# A nanobody against an archaeal HEPN domain protein

The target, an archaeal HEPN domain-containing protein: MKGYEECMGNGLLRKIPPSRQKAGESMKAAKNWIGEAEKNIQNQTFNSSVISSYLAMFHSARSILFKDGVREKSHFCIARYLEEKYAKPGSLEQKWIDLLDYYRDLRHERPIQHKFFH

The starting nanobody: QVQLVESGGGLVQAGGSLRLSCAASGRSFHTLAMGWFRQAPGKEREFVAVVPEFLGITDYAHSVKGRFTISRDNAKNTVYLQMNSLKPEDTAVYYCAVYVSLKSGKRRRYWGQGTQVTVSS

Backbone model:
Amino acid sequence: MKGYEECMGNGLLRKIPPSRQKAGESMKAAKNWIGEAEKNIQNQTFNSSVISSYLAMFHSARSILFKDGVREKSHFCIARYLEEKYAKPGSLEQKWIDLLDYYRDLRHERPIQHKFFH
Amino acid sequence: QVQLVESGGGLVQAGGSLRLSCAASGRSFHTLAMGWFRQAPGKEREFVAVVPEFLGITDYAHSVKGRFTISRDNAKNTVYLQMNSLKPEDTAVYYCAVYVSLKSGKRRRYWGQGTQVTVSS
Repeated sequence: MKGYEECMGNGLLRKIPPSRQKAGESMKAAKNWIGEAEKNIQNQTFNSSVISSYLAMFHSARSILFKDGVREKSHFCIARYLEEKYAKPGSLEQKWIDLLDYYRDLRHERPIQHKFFH
Repeated sequence: QVQLVESGGGLVQAGGSLRLSCAASGRSFHTLAMGWFRQAPGKEREFVAVVPEFLGITDYAHSVKGRFTISRDNAKNTVYLQMNSLKPEDTAVYYCAVYVSLKSGKRRRYWGQGTQVTVSS
């Protein structure tokens, strides 16, 4: 399946004017979410830790899209963009795409499910 | 394919400590989470602890919380379980588990062979 091409063909990734300002704002948001994740981890609140960690990764990814002049309309498609334009060329390790995908899914799972990893 | 090798089990007196290790190896995978399960004779395998990759998130079974600590070394793809204040009811075979993303994009769970922990009264 060609996830990136499907995202483009369905209008879930669109061109916008590149913006270093919006990229910077997203990176600041990512740093704030890292701070929230660290608090949640220290307080041993697993679900909140997963959600805040995902948001940190998401806003880091969104910073890249703003710099490139791309707007995503789904969380799935932001990962497909990074995979196509960064991971495949070797500019970003694929593991970060895999983690972004995993945390996107994990944030919706009930706690008892991680007991079996499925 | 992913292979898991556990070590560090053994016999210990109640109140004692053990540290388990598990190294993951193989080709064409990225680790998403690592954890420990255990199985006592005649019982079902039960969850002990998990550490998803990224930022040090952890979770524990209620029966071990406060006594066991899971940690990982990402550079070595290795997970550890520090078991303190051990009780006879902790006696079990402890299995390392890893959840991975394969090159195909599929997610798979792999198990180690297990290491015996025996806690005597």

Residues are numbered sequentially along each chain, not by an antibody scheme. All structures and binding outcomes here were computed, and none was measured in an assay.

The site combined a helical surface with the target's C-terminal tail. At the start, the binder's CDR2 lay against target I41, F46, S49, S53, M57 and Y103. CDR1 and CDR3 met the helix running from Q94 to D105, while target F117, in the tail, rested among framework and CDR side chains.

## The CDR loops along the helices

Trial 1 combined P52->S and E53->S in CDR2 with S101->Y in CDR3, and was predicted to impair binding severely. Binder E53 had touched target L99 and made a backbone hydrogen bond to Y103, while binder S101 sat against target D98. A tyrosine might have crowded that spot, but the variant had no reliable pose to inspect.

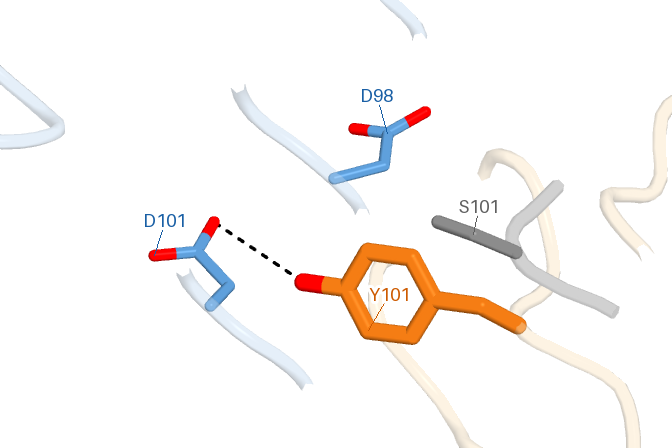
S101->Y beside target D98 and D101, with the old side chain gray, the new one orange and target residues blue. Only one of the repeated predictions is pictured each time, with dashes for its possible hydrogen bonds; the description keeps to bonds found in a majority of the models.

Trial 2, with L32->V in CDR1, F54->R in CDR2 and A97->V in CDR3, gave a far poorer predicted binder. The leucine had rested on target D98, L99 and Y102, and the alanine on F117. The phenylalanine had lain against target S53, M57, W96 and Y103, largely nonpolar surroundings for a charge. No convincing complex emerged, so blame could not be assigned.

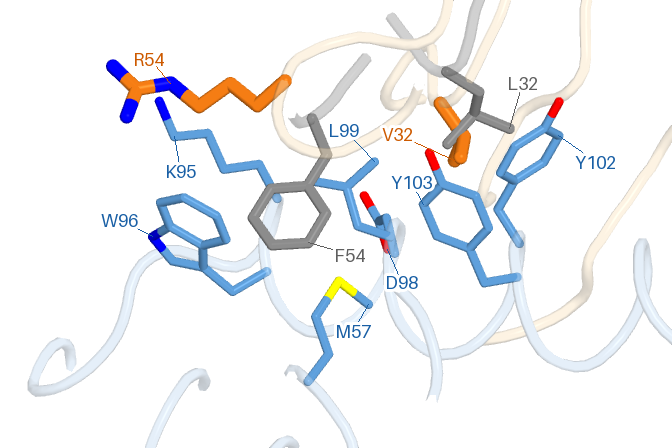
F54->R and L32->V near target M57, W96, D98, L99, Y102 and Y103.

In trial 3, the lone CDR3 replacement G105->R was predicted to improve binding. The glycine had made no lasting contact. The arginine reached target F76 and R80 and hydrogen-bonded to the backbone of K2, which apparently outweighed having R80's positive charge nearby. This design became the running best.

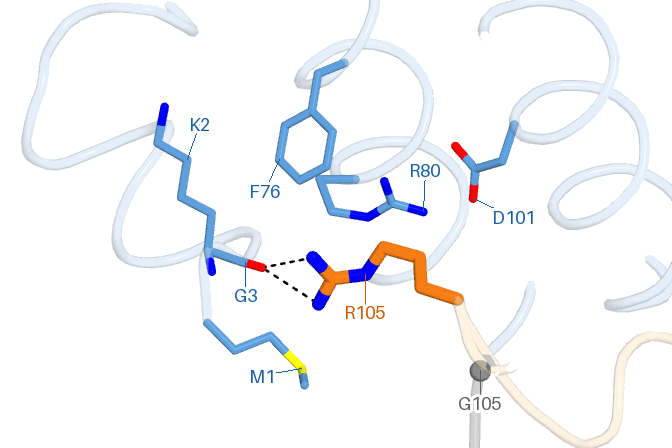
G105->R near target K2, F76 and R80.

Trial 4 brought together L32->V in CDR1, L55->I in CDR2 and S104->R in CDR3, and predicted binding was greatly impaired. Binder L55 had touched target S53, and binder S104 had hydrogen-bonded to target E83. The new model was too uncertain to read. Shortening binder L32 was shared with trial 2, making it a suspect, though it was never tested alone.

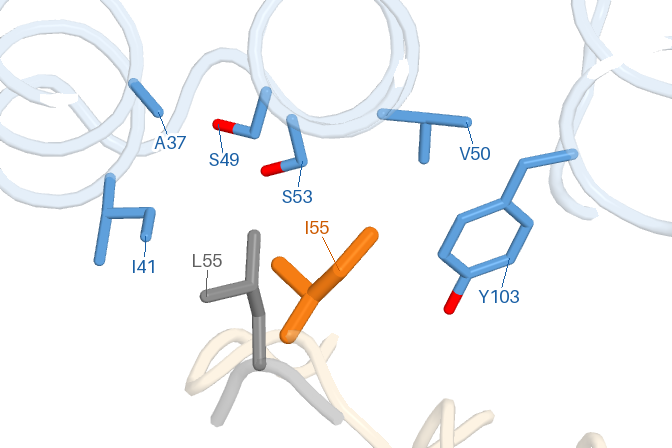
L55->I near target A37, I41, S53 and Y103.

## Around target F46 and the tail

Trial 5 paired G35->S in CDR1 with D59->S in CDR2, yielding a much poorer predicted binder. The glycine had grazed target F117, and the aspartate had lain against target F46 and hydrogen-bonded to Q113. Serine could have been too large at the first position or too short at the second, but no dependable pose settled it.

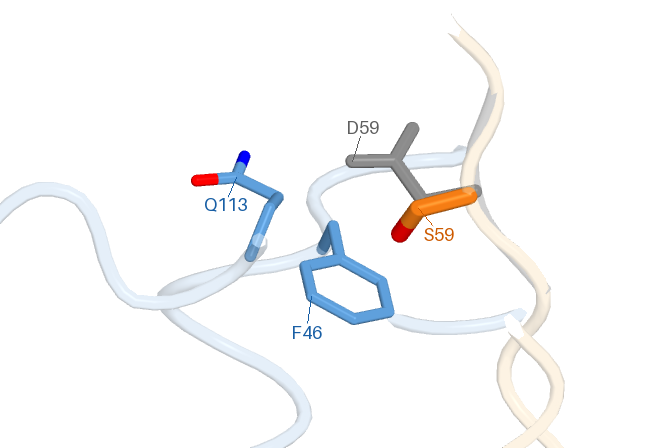
D59->S near target F46 and Q113, with the variant laid onto the earlier design's pose.

The CDR2 replacements of trial 6, V50->A and D59->T, were predicted to impair binding sharply. The alanine still met target F116 and F117, but the threonine held neither F46 nor Q113. Binder A33 also left target F117, and binder E53 lost its backbone bond to target Y103, suggesting a disturbance beyond the replaced residues.

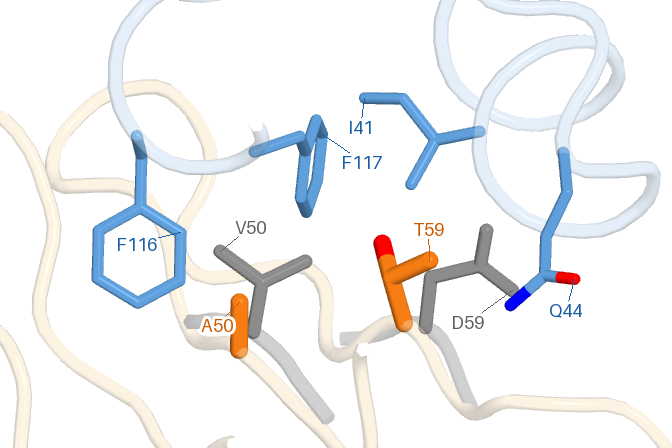
D59->T and V50->A near target I41, Q44, F116 and F117, with the old binder laid onto the new pose.

Trial 7 introduced H30->Q and M34->I in CDR1 with D59->N in CDR2, and the result was a far poorer predicted binder. The histidine had leaned on target K95, and the methionine had only brushed F117. Asparagine kept aspartate's shape without its charge, but with no trustworthy pose the effects could not be separated.

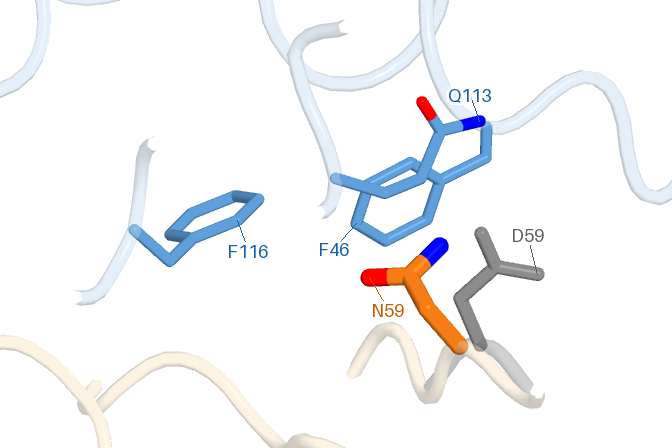
D59->N near target F46, Q113 and F116, with the variant laid onto the earlier design's pose.

For trial 8, G35->S and D59->N together were predicted to impair binding heavily. Again no pose was credible. Replacing binder D59, with its bond to target Q113, was common to trials 5 through 8, but always alongside another change.

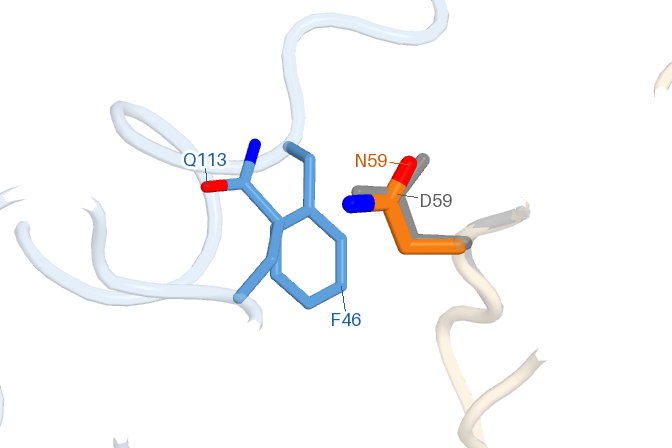
D59->N beside target F46 and Q113, with the variant laid onto the earlier design's pose.

## Around target Y102 and Y103

Trial 9 made P52->V and E53->A in CDR2 and produced a better predicted binder. The valine kept proline's contact with target F116 and added Y103. The alanine gave up target L99 but preserved the backbone bond to Y103, which needed no glutamate side chain. Small nonpolar residues seemed to suit this aromatic surface, although the serines of trial 1, accompanied by S101->Y, were no clean comparison. Both replacements were carried forward.

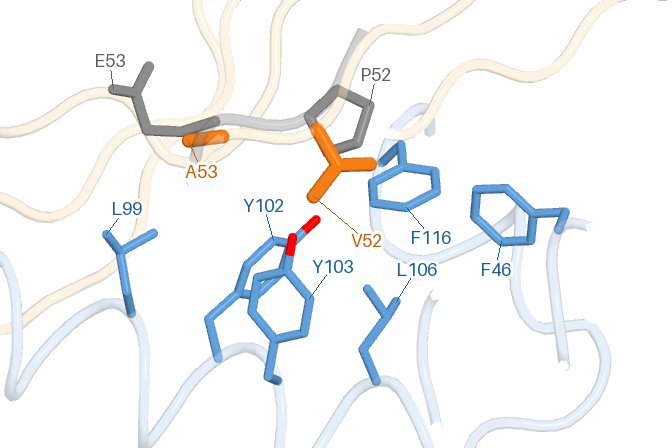
P52->V and E53->A near target L99, Y102, Y103 and F116.

Trial 10, R107->H in CDR3, left predicted binding about the same. The arginine had lain on target Y102, hydrogen-bonded to the D101 backbone and formed a salt bridge with D105. Histidine kept none of this, so those contacts were either dispensable or offset by shifts elsewhere, such as binder A33 meeting target Y102. The running best retained arginine.

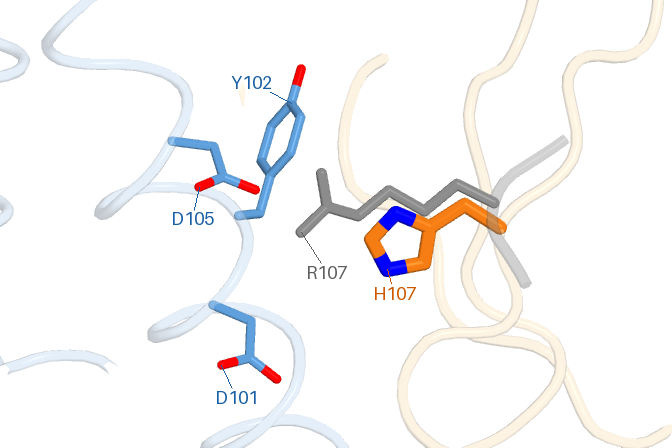
R107->H beside target D101, Y102 and D105.

In trial 11, F54->G, L55->F and I57->N, all in CDR2, were predicted to improve binding. Glycine largely vacated the old ring's contacts, and binder F55 took over target S53, M57 and Y103, also reaching A37 and A56 and making a backbone bond to Y103. Binder N57 kept most of isoleucine's packing while adding hydrogen bonds to target S49, S53 and Y103. In effect, the ring had moved along by one residue, and an amide now served the neighboring hydroxyls. All three replacements entered the running best, with the credit shared.

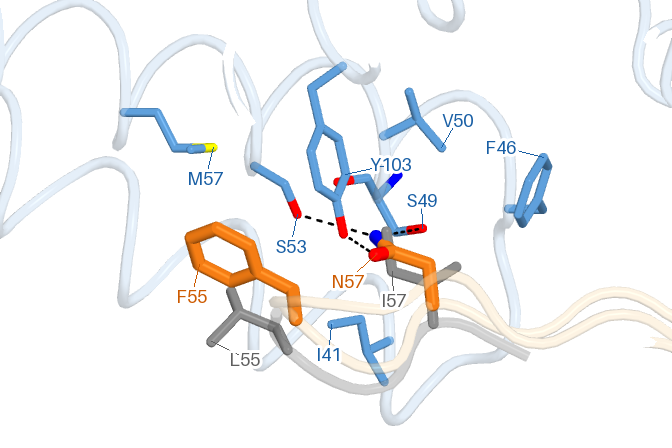
I57->N and L55->F among target I41, F46, S49, S53, M57 and Y103.

Trial 12 tested Y99->K in CDR3, with little change in predicted binding. Lysine lay against target Y102 and F116 as tyrosine had, its aliphatic stem presumably standing in for the ring. It was not adopted.

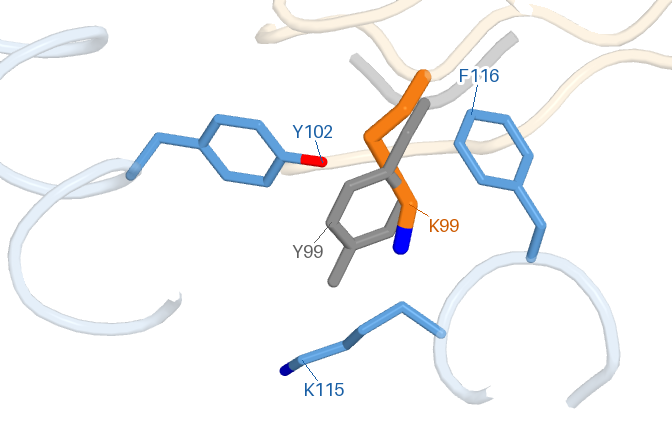
Y99->K near target Y102, K115 and F116.

Trial 13 combined G35->S in CDR1, G54->N in CDR2 and S104->N in CDR3, giving a poorer predicted binder. Binder N54 gained contact with target W96 and L99, but its neighbor F55 lost target A56, so refilling that space may have displaced the ring. The other new side chains made no stable contact, and binder W111 left target F117. G35->S, also present in trials 5 and 8, remained another possible cause.

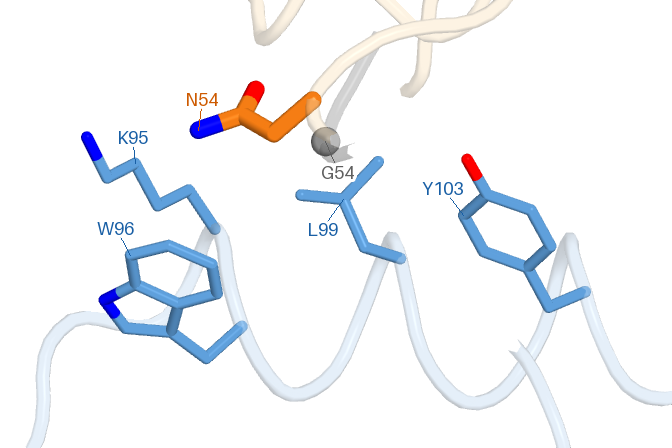
G54->N near target K95, W96, L99 and Y103.

In trial 14, N57->F alone was predicted to impair binding. The ring packed broadly, from target I41 and F46 to Y103 and L106, but forfeited the hydrogen bonds to S49, S53 and Y103. Since isoleucine had also lacked them, this suggested that the pocket valued a polar partner above nonpolar bulk.

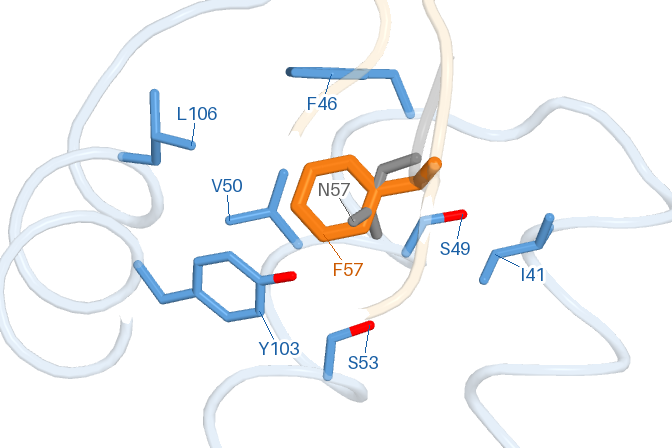
N57->F among target I41, F46, S49, S53, Y103 and L106.

Trial 15, H30->W in CDR1 with F55->L in CDR2, also made a poorer predicted binder. Tryptophan kept target K95 but lost Q94 and histidine's hydrogen bond to D98. Leucine touched only target S53, giving up the ring's wider packing and the backbone bond to Y103. Either loss could have accounted for the result.

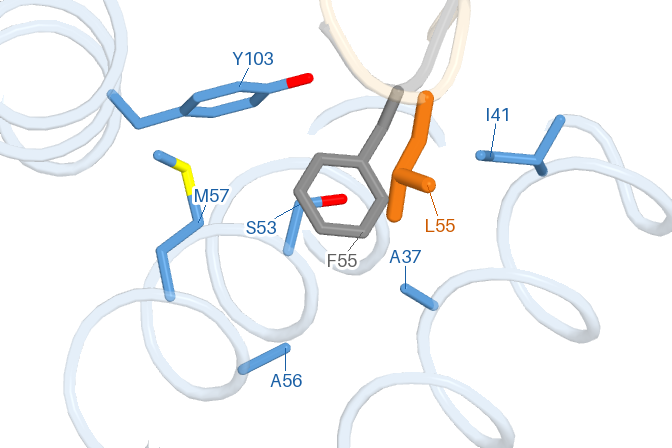
F55->L near target A37, S53, A56, M57 and Y103.

## The rim of the site

With D59->K in trial 16, predicted binding was essentially unchanged, and the running best stood. Lysine kept target F46 and added P111. By then the aspartate no longer bonded to target Q113, which may explain why even a charge reversal was tolerated.

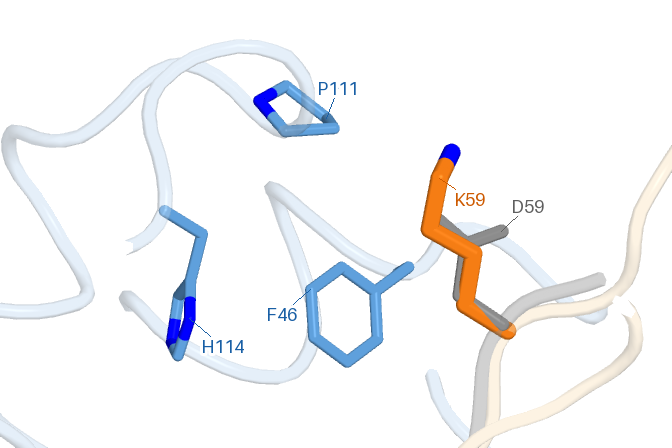
D59->K near target F46, P111 and H114.

Trial 17 paired D59->Y with R109->H in CDR3 and gave a comparable predicted binder. Tyrosine touched target F46 and I112. Histidine extended arginine's packing and backbone hydrogen bonding along the tail, covering target F116 through H118. The extra contacts brought no evident gain, and neither replacement was kept.

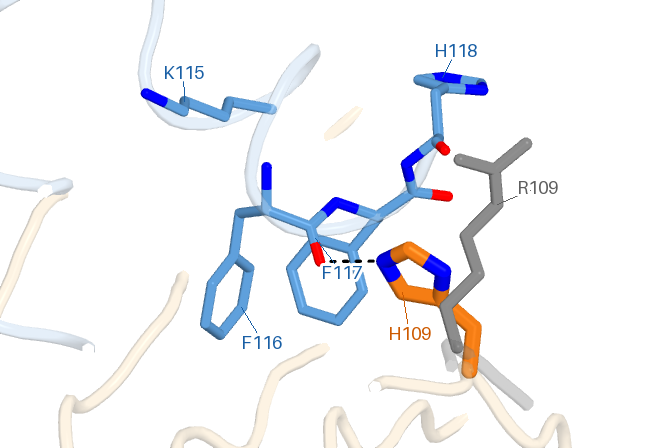
R109->H alongside target K115, F116, F117 and H118.

In trial 18, T58->R and D59->E in CDR2, with R105->S in CDR3, left predicted binding roughly level and were not retained. The new arginine only skimmed target I41 and F46, and glutamate stayed on F46. Serine surrendered target K2, R80 and a salt bridge with E83, but hydrogen-bonded to D98, perhaps compensating.

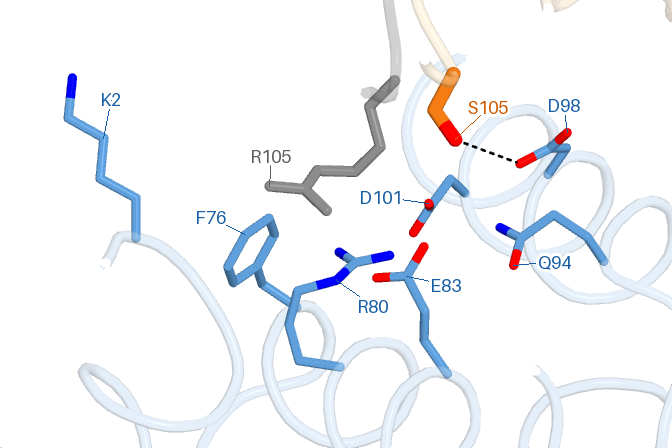
R105->S near target K2, R80, E83 and D98.

## The whole interface

The best design overall came from trial 11 and was a far better predicted binder than the start, with a confidently modelled interface. It carried P52->V, E53->A, F54->G, L55->F, I57->N and G105->R.

Its sequence: QVQLVESGGGLVQAGGSLRLSCAASGRSFHTLAMGWFRQAPGKEREFVAVVVAGFGNTDYAHSVKGRFTISRDNAKNTVYLQMNSLKPEDTAVYYCAVYVSLKSRKRRRYWGQGTQVTVSS

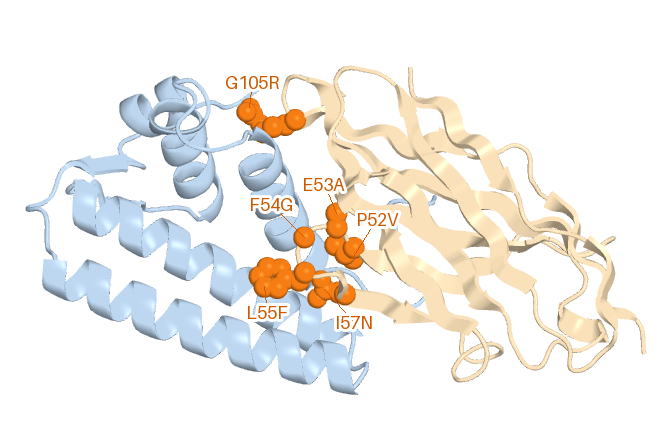
The final complex, with the target pale blue, the binder pale orange and side chains that differ from the start as orange spheres.

The predictions favored a CDR2 fitted closely around target Y103. That meant small nonpolar residues at binder 52 and 53, glycine at 54, and an aromatic ring at 55 against target A37, A56 and M57. Asparagine at binder 57, bonding to target S49, S53 and Y103, had the most direct support, and a bulky nonpolar ring there was disfavored.

In CDR3, arginine at binder 105 was favored over glycine, though serine was tolerated in combination. Binder 99 and 107 accepted substitutes, as did 59 and 109 in the later background. Replacements at 59 had accompanied large predicted losses while aspartate bonded to target Q113, so that freedom seemed to depend on context.

The models also supported keeping binder H30 and L32 against the D98 helix, and a nonpolar cradle for target F117 that included binder F37, V50 and A97. Shrinking binder L32 or V50 and enlarging G35 looked best avoided, although that evidence came only from combined replacements.